Mutating an antibody against a Clostridium phage protein

The target is a phage protein from Clostridium, possibly a single domain of it: MLDNVFETIVIGSNTEFLDIPEKDFFSNYDRLDIESAQSFAEKYFSMREKNGTPYVKDIKIDNSIHRVKIIVDVYKKKDEDIENSFISMSDEI

The starting antibody Fv has heavy (H:) and light (L:) chains, each numbered sequentially, while target residues take no prefix: VH: EVQLVESGGGLVKPGGSLRLSCAASGFTFSDYNMHWVRQAPGKGLEWVSSISSRRGTTYYADSVKGRFTISRDNSGNSLFLQMNSLRVEDTAVYYCARETNDYGGGTLSYRLENWGQGTLVTVSS VL: QSVLTQTPSASGTPGQRVTISCSGSRSNIGLYGVYWFQQFPGAAPQLLIYRNDERPSGVPARFSGSKSDTSASLAISGLRSEDEAHYYCAAYDNSLRRTVFGGGTKVTVL

All structures and binding effects here are computed predictions, not laboratory measurements.

Could H:Asn33→Glu, H:Tyr103→Val and H:Tyr110→Met weaken the interaction with the target?

Prediction: Yes, they likely weaken it, and no reliable pose emerges. Originally, H:Tyr103 rests against target Ile61, H:Tyr110 lies along Arg31 and hydrogen-bonds to the Leu32 backbone, and H:Asn33 only grazes Arg31. Losing two aromatic rings may be the cost, though this trial cannot separate the mutations.

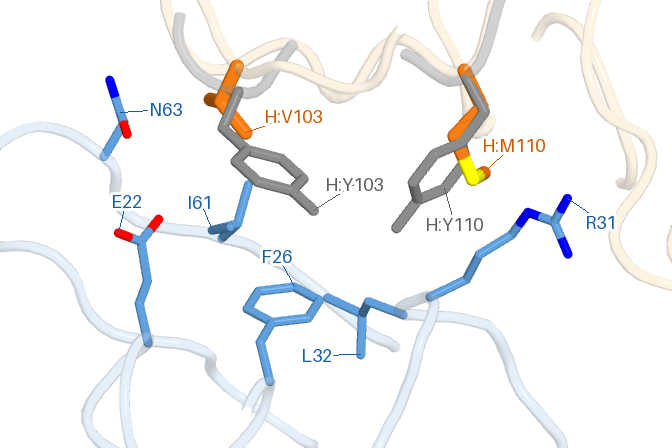
H:Tyr103→Val and H:Tyr110→Met overlaid on the earlier pose near Arg31, Leu32 and Ile61, with old side chains gray, new ones orange and target residues blue. These views use one predicted model apiece and draw its polar contacts as dashes; the text follows the consensus of the predictions, so the two can differ.

Does H:Tyr59→Trp disrupt the binder's association with the target?

Prediction: Yes, association is expected to suffer. This CDR-H2 tyrosine has no stable target contact, and the variant cannot be placed with confidence, so the contacts leave the decline unexplained.

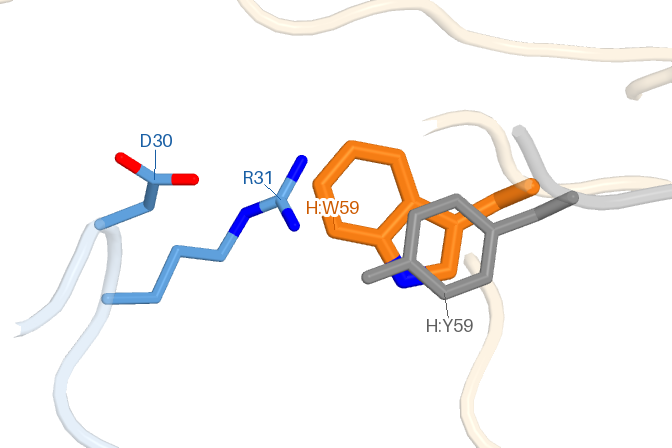
H:Tyr59→Trp overlaid on the earlier pose near target Asp30 and Arg31.

Is the interaction likely to be reinforced by H:Asn33→Glu, H:Leu108→Val and L:Arg97→Ser?

Prediction: No, it is likely undermined, with the pose left uncertain. H:Leu108 sits against the target's hydrophobic Leu32 and Ile61, which a shorter valine may struggle to reach. Serine also gives up the salt bridges from L:Arg97 to Asp33 and Glu35. Either loss, or the new glutamate, could contribute.

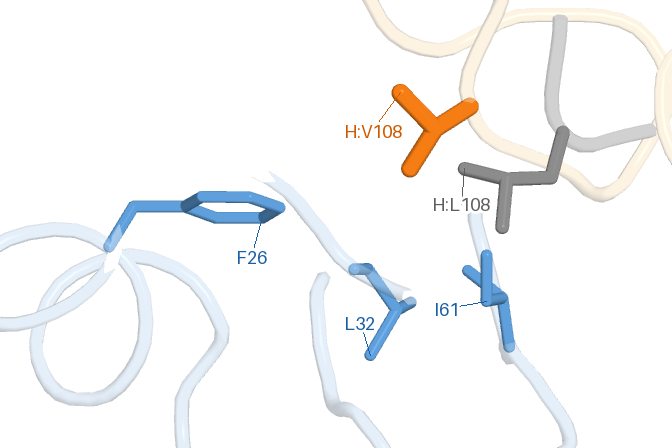
H:Leu108→Val near target Phe26, Leu32 and Ile61.

Is the L:Asn94→Ser variant worth pursuing for binding?

Prediction: Yes, it should bind better. Like asparagine, serine at this CDR-L3 position nestles against target Ile34 and hydrogen-bonds to its backbone. Elsewhere, L:Leu31 gains contact with Ile34 and H:Tyr103 with Asn63, suggesting that the smaller side chain lets the surfaces settle closer. This becomes the best design so far.

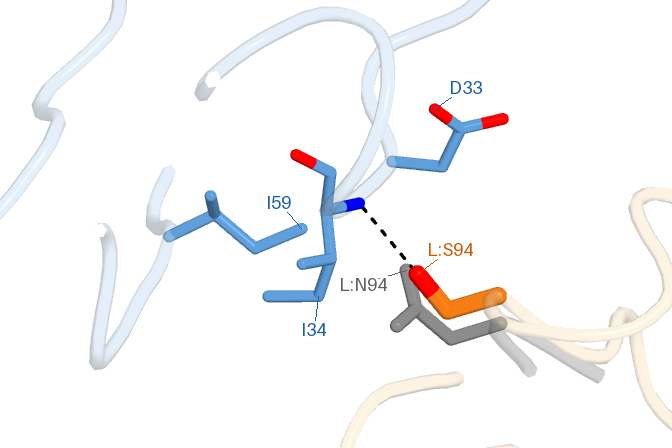
L:Asn94→Ser near target Asp33, Ile34 and Ile59.

What do H:Tyr103→Leu, H:Tyr110→Glu and L:Leu31→Gln do to binding?

Prediction: They should impair it severely, and no dependable pose is found. In the best design so far, H:Tyr103 spans target Phe26, Ile61 and Asn63, H:Tyr110 holds Arg31 and Leu32, and L:Leu31 covers Ile34. All three replacements offer less nonpolar surface, a plausible shared cause.

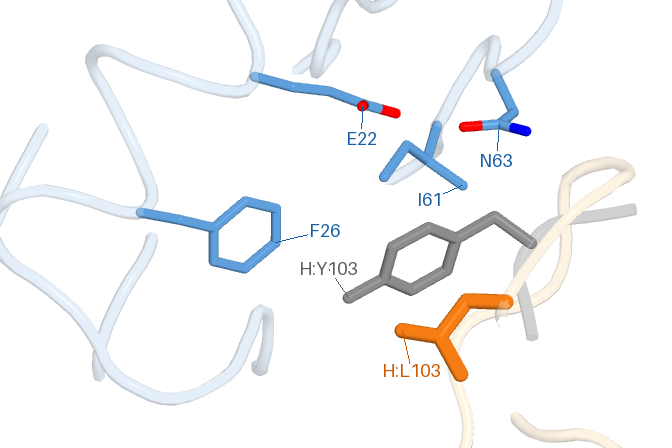
H:Tyr103→Leu overlaid on the earlier pose near target Phe26, Ile61 and Asn63.

I'm tempted to drop L:Arg97→Ser from the panel. Would that mean missing a better binder?

Prediction: No, modelled binding declines sharply with this mutation alone, and the pose becomes unreliable. Arginine pairs with both target Asp33 and Glu35, whereas serine is short and uncharged. The design as it stands appears to depend on those salt bridges.

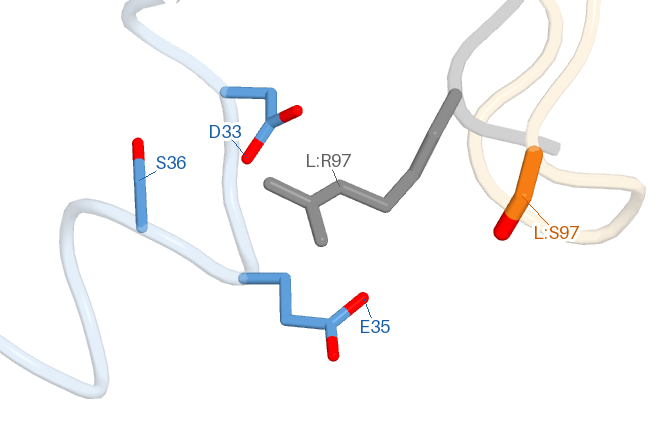
L:Arg97→Ser overlaid on the earlier pose near target Asp33 and Glu35.

Could H:Ser53→Gly, L:Tyr32→Phe and L:Arg97→Ser weaken the interaction?

Prediction: Yes, they likely weaken it greatly, leaving no trustworthy pose. The same salt bridges go, and phenylalanine lacks the hydroxyl with which L:Tyr32 can bond to the target's Leu32 backbone. H:Ser53 has no lasting contact to lose. The L:Arg97 mutation could account for the drop by itself.

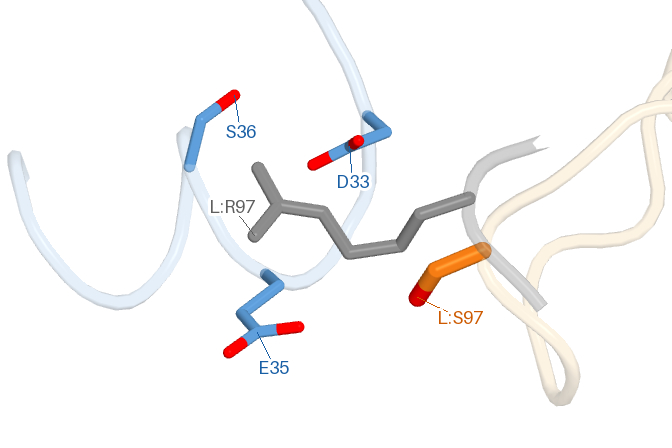
L:Arg97→Ser overlaid on the earlier pose beside target Asp33, Glu35 and Ser36.

Do H:Tyr103→Arg, L:Tyr32→Phe and L:Ser94→Ala disrupt association with the target?

Prediction: Yes, computed association is badly disrupted, and the pose is unresolved. Arginine brings charge to a position facing the target's nonpolar Phe26 and Ile61. Each light-chain mutation removes a hydroxyl from a residue that bonds to the target backbone, at Leu32 and Ile34 respectively. Their separate costs are unknown.

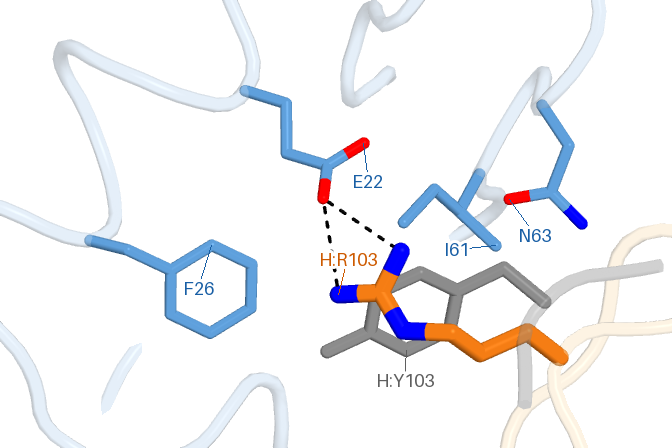
H:Tyr103→Arg near target Phe26, Ile61 and Asn63.

Is the interaction likely to be reinforced by H:Ser52→His, H:Arg54→Ser and L:Leu31→Ala?

Prediction: No, it is likely much undermined, with no clear placement on the target. H:Ser52 hydrogen-bonds to target Asp30, where histidine may be too bulky. H:Arg54 lies against Ser27 and bonds to its backbone, and L:Leu31 meets Ile34. Shortening those two side chains probably puts their partners out of reach.

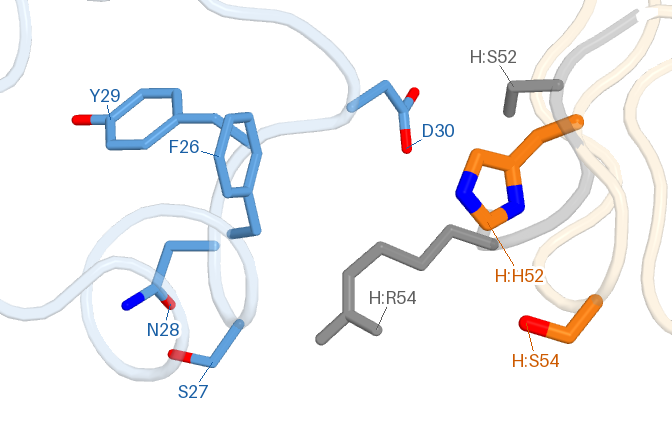
H:Arg54→Ser and H:Ser52→His overlaid on the earlier pose near target Ser27 and Asp30.

Is the L:Tyr32→Thr variant worth pursuing for binding?

Prediction: No, it should bind far worse, and its pose is uncertain. Threonine keeps a hydroxyl but holds it much nearer its own main chain. The hydrogen bond to the target's Leu32 backbone probably needs tyrosine's length.

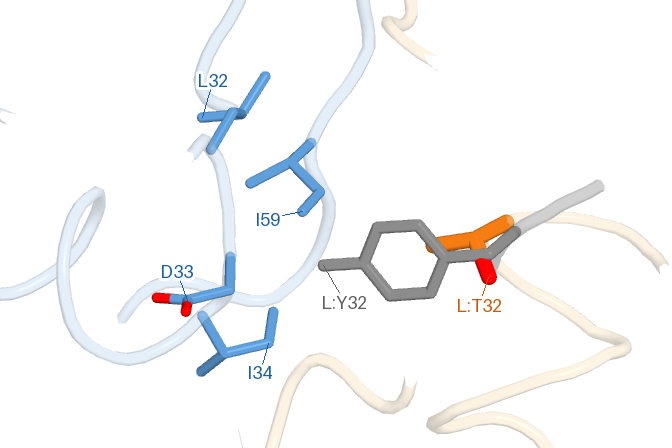
L:Tyr32→Thr overlaid on the earlier pose near target Leu32, Asp33 and Ile34.

What do H:Asn33→Thr, L:Tyr32→Phe and L:Ser94→Asn do to binding?

Prediction: They are expected to impair it. The pose shifts, with H:Thr33 only brushing target Arg31, as asparagine does. L:Phe32 leans on Asp33 but loses the Leu32 hydrogen bond. L:Asn94 still bonds to the Ile34 backbone without fitting against that residue, and H:Tyr103 loses Asn63. This is consistent with the earlier advantage of serine at L:94, although the mutations are not separated here.

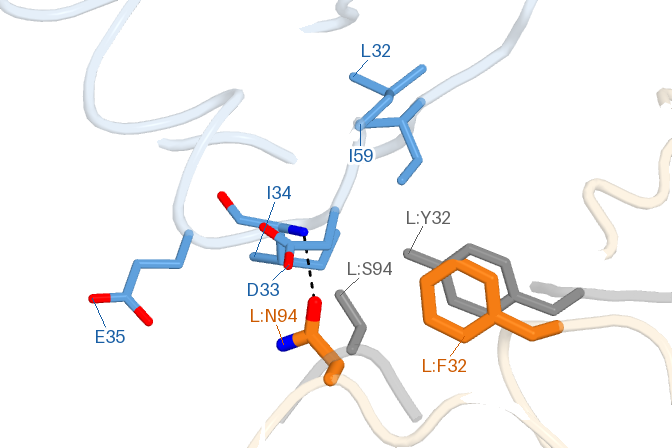
L:Ser94→Asn and L:Tyr32→Phe near target Leu32, Asp33 and Ile34.

Would dropping the variant with H:Arg55→Phe, H:Leu108→Ile and L:Arg97→Ser mean missing a better binder?

Prediction: Yes, keep it, as it should bind better. H:Phe55 trades arginine's hydrogen bond to the target's Asn28 backbone for ring contact across Asn28 and Tyr29. H:Ile108 retains leucine's hydrophobic partners, Leu32, Ile59 and Ile61. L:Ser97 replaces two salt bridges with a hydrogen bond to Glu35. Meanwhile, H:Arg54 gains a backbone hydrogen bond with Asp30, and L:Tyr32 now touches Asp33.

Since L:Arg97→Ser is very costly alone, the heavy-chain mutations seem to compensate or change its setting, though neither can be singled out. All three join the best design so far.

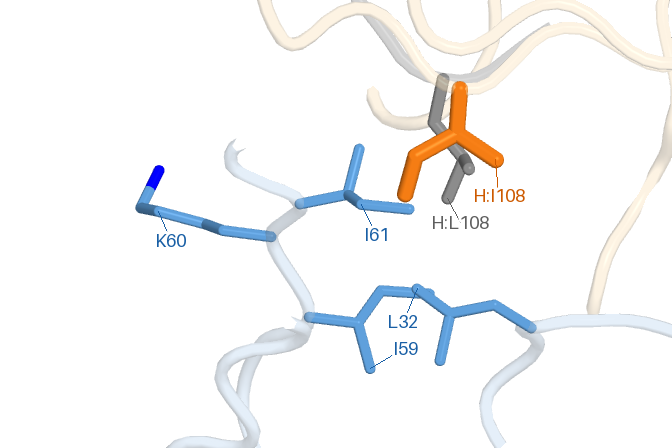
H:Leu108→Ile near target Leu32, Ile59 and Ile61.

Could H:Arg54→Ser, H:Ile108→Met and H:Tyr110→Arg weaken the interaction?

Prediction: Yes, likely by a wide margin. The antibody adopts a different pose. H:Ser54 lands on target Asp58 instead of Phe26, Ser27 and Asp30, and H:Met108 leaves the hydrophobic patch for Tyr55 and Tyr75. H:Arg110 merely skims Ile34, Val56 and Lys57. Replacing the tyrosine beside target Arg31 with another positive charge may help dislodge the original arrangement.

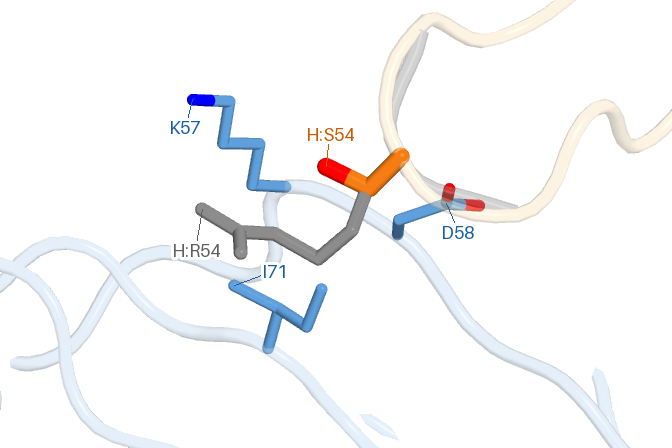
H:Arg54→Ser near target Lys57, Asp58 and Ile71, with the old binder overlaid on the new pose.

Do H:Tyr59→Glu, H:Gly104→Asn and L:Tyr32→Val disrupt association with the target?

Prediction: Yes, modelled association is weaker. None of the new residues holds a consistent contact, whereas L:Tyr32 engages target Leu32 and Asp33 and H:Tyr59 grazes Arg31. The pose shifts, parting H:Arg54 from Ser27 and Asp30, and H:Ile108 from Leu32. Losing the light-chain tyrosine is a plausible cause, given the threonine result.

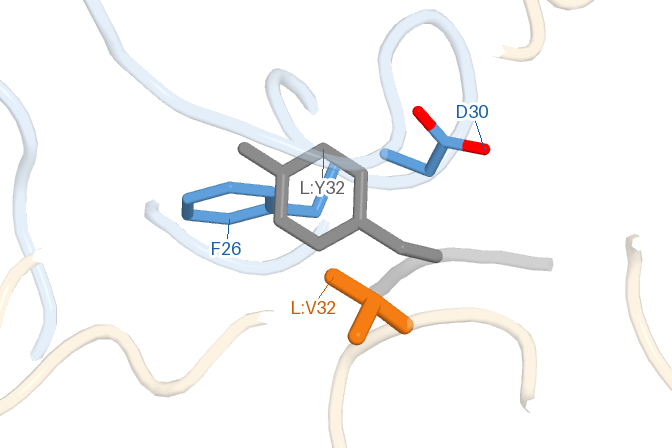
L:Tyr32→Val with target Phe26 and Asp30, the old binder overlaid on the new pose.

Is the interaction likely to be reinforced by H:Tyr59→Trp, H:Asn101→Asp and H:Gly106→Asp?

Prediction: Yes, it is likely reinforced. H:Trp59 now rests on target Asp30. Where glycine hardly reaches Ile61, H:Asp106 meets Ile61 and Asp62 and hydrogen-bonds to the Asn63 backbone, despite the like charge of Asp62. Position H:101 has no stable contact before or after. H:Phe55 and H:Thr57 also gain contacts with Asp30, while H:Arg54 loses its bond there, and H:Tyr103 adds a backbone hydrogen bond with Asn63.

Better coverage around Asp30 and Asn63 may explain the gain. Tryptophan alone is unfavorable in the starting design, so the credit stays with the combination, which becomes the best design so far.

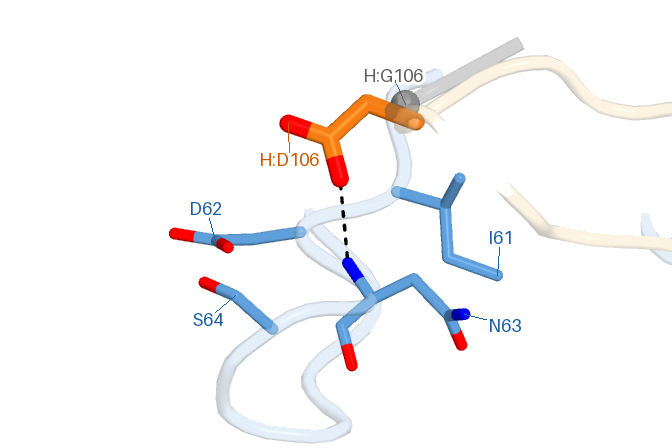
H:Gly106→Asp near target Ile61, Asp62 and Asn63.

Is the variant with H:Asp106→Glu, H:Tyr110→Val and L:Tyr92→Arg worth pursuing for binding?

Prediction: No, it should bind far worse, and no convincing pose is found. Both tyrosines lie against target Arg31, with H:Tyr110 bonding to the Leu32 backbone and L:Tyr92 to Asp33. The replacements remove both rings and may put a repelling charge beside Arg31. The longer glutamate could also misplace the bond to Asn63.

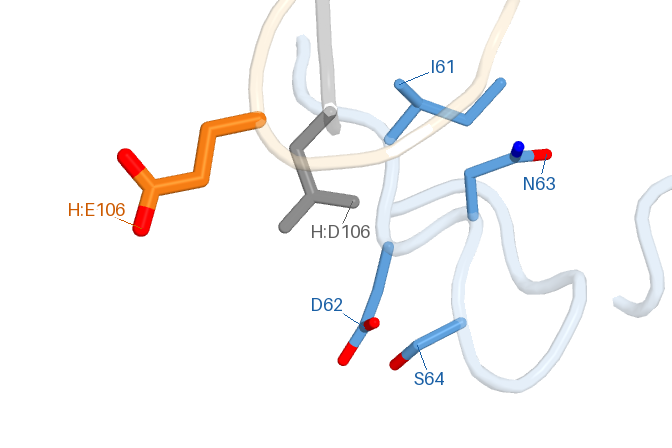
H:Asp106→Glu overlaid on the earlier pose near target Ile61, Asp62 and Asn63.

The best design overall carries H:Arg55→Phe, H:Tyr59→Trp, H:Asn101→Asp, H:Gly106→Asp, H:Leu108→Ile, L:Asn94→Ser and L:Arg97→Ser. It has a confidently modelled interface and is predicted to bind far better than the start: VH: EVQLVESGGGLVKPGGSLRLSCAASGFTFSDYNMHWVRQAPGKGLEWVSSISSRFGTTWYADSVKGRFTISRDNSGNSLFLQMNSLRVEDTAVYYCARETDDYGGDTISYRLENWGQGTLVTVSS VL: QSVLTQTPSASGTPGQRVTISCSGSRSNIGLYGVYWFQQFPGAAPQLLIYRNDERPSGVPARFSGSKSDTSASLAISGLRSEDEAHYYCAAYDSSLSRTVFGGGTKVTVL

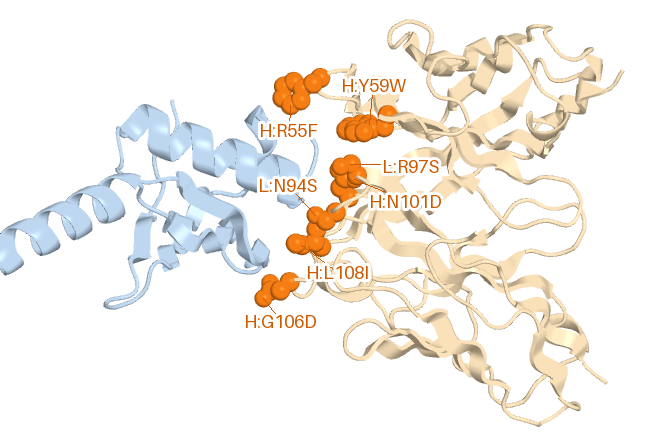
The final complex, with the target pale blue, the binder pale orange and side chains that differ from the start as orange spheres.

What does this target want from a binder?

The predictions favor a close grip on target residues 26 to 35. Around Asp30, they favor small hydroxyl side chains at H:52 and H:57, with aromatic rings at H:55 and H:59. H:Arg54 reaches the Phe26 backbone, and H:Glu99 pairs with Arg31. Tyrosines at H:110, L:32 and L:92 supply rings and hydrogen bonds along Arg31 to Asp33. Ile34 suits a small serine at L:94 alongside leucine at L:31, and Glu35 takes a polar partner at L:97.

The hydrophobic patch of Phe26, Leu32, Ile59 and Ile61 favors tyrosine at H:103 and isoleucine or leucine at H:108. At its edges, H:Asp106 bonds to the Asn63 backbone and L:Arg26 forms a salt bridge with Asp58.

The predictions discourage replacing these four tyrosines or shortening H:Arg54 and L:Leu31, although only L:Tyr32 is tested singly. They also caution against adopting L:Ser97 or H:Trp59 in isolation, since each appears in an improved design only alongside other mutations.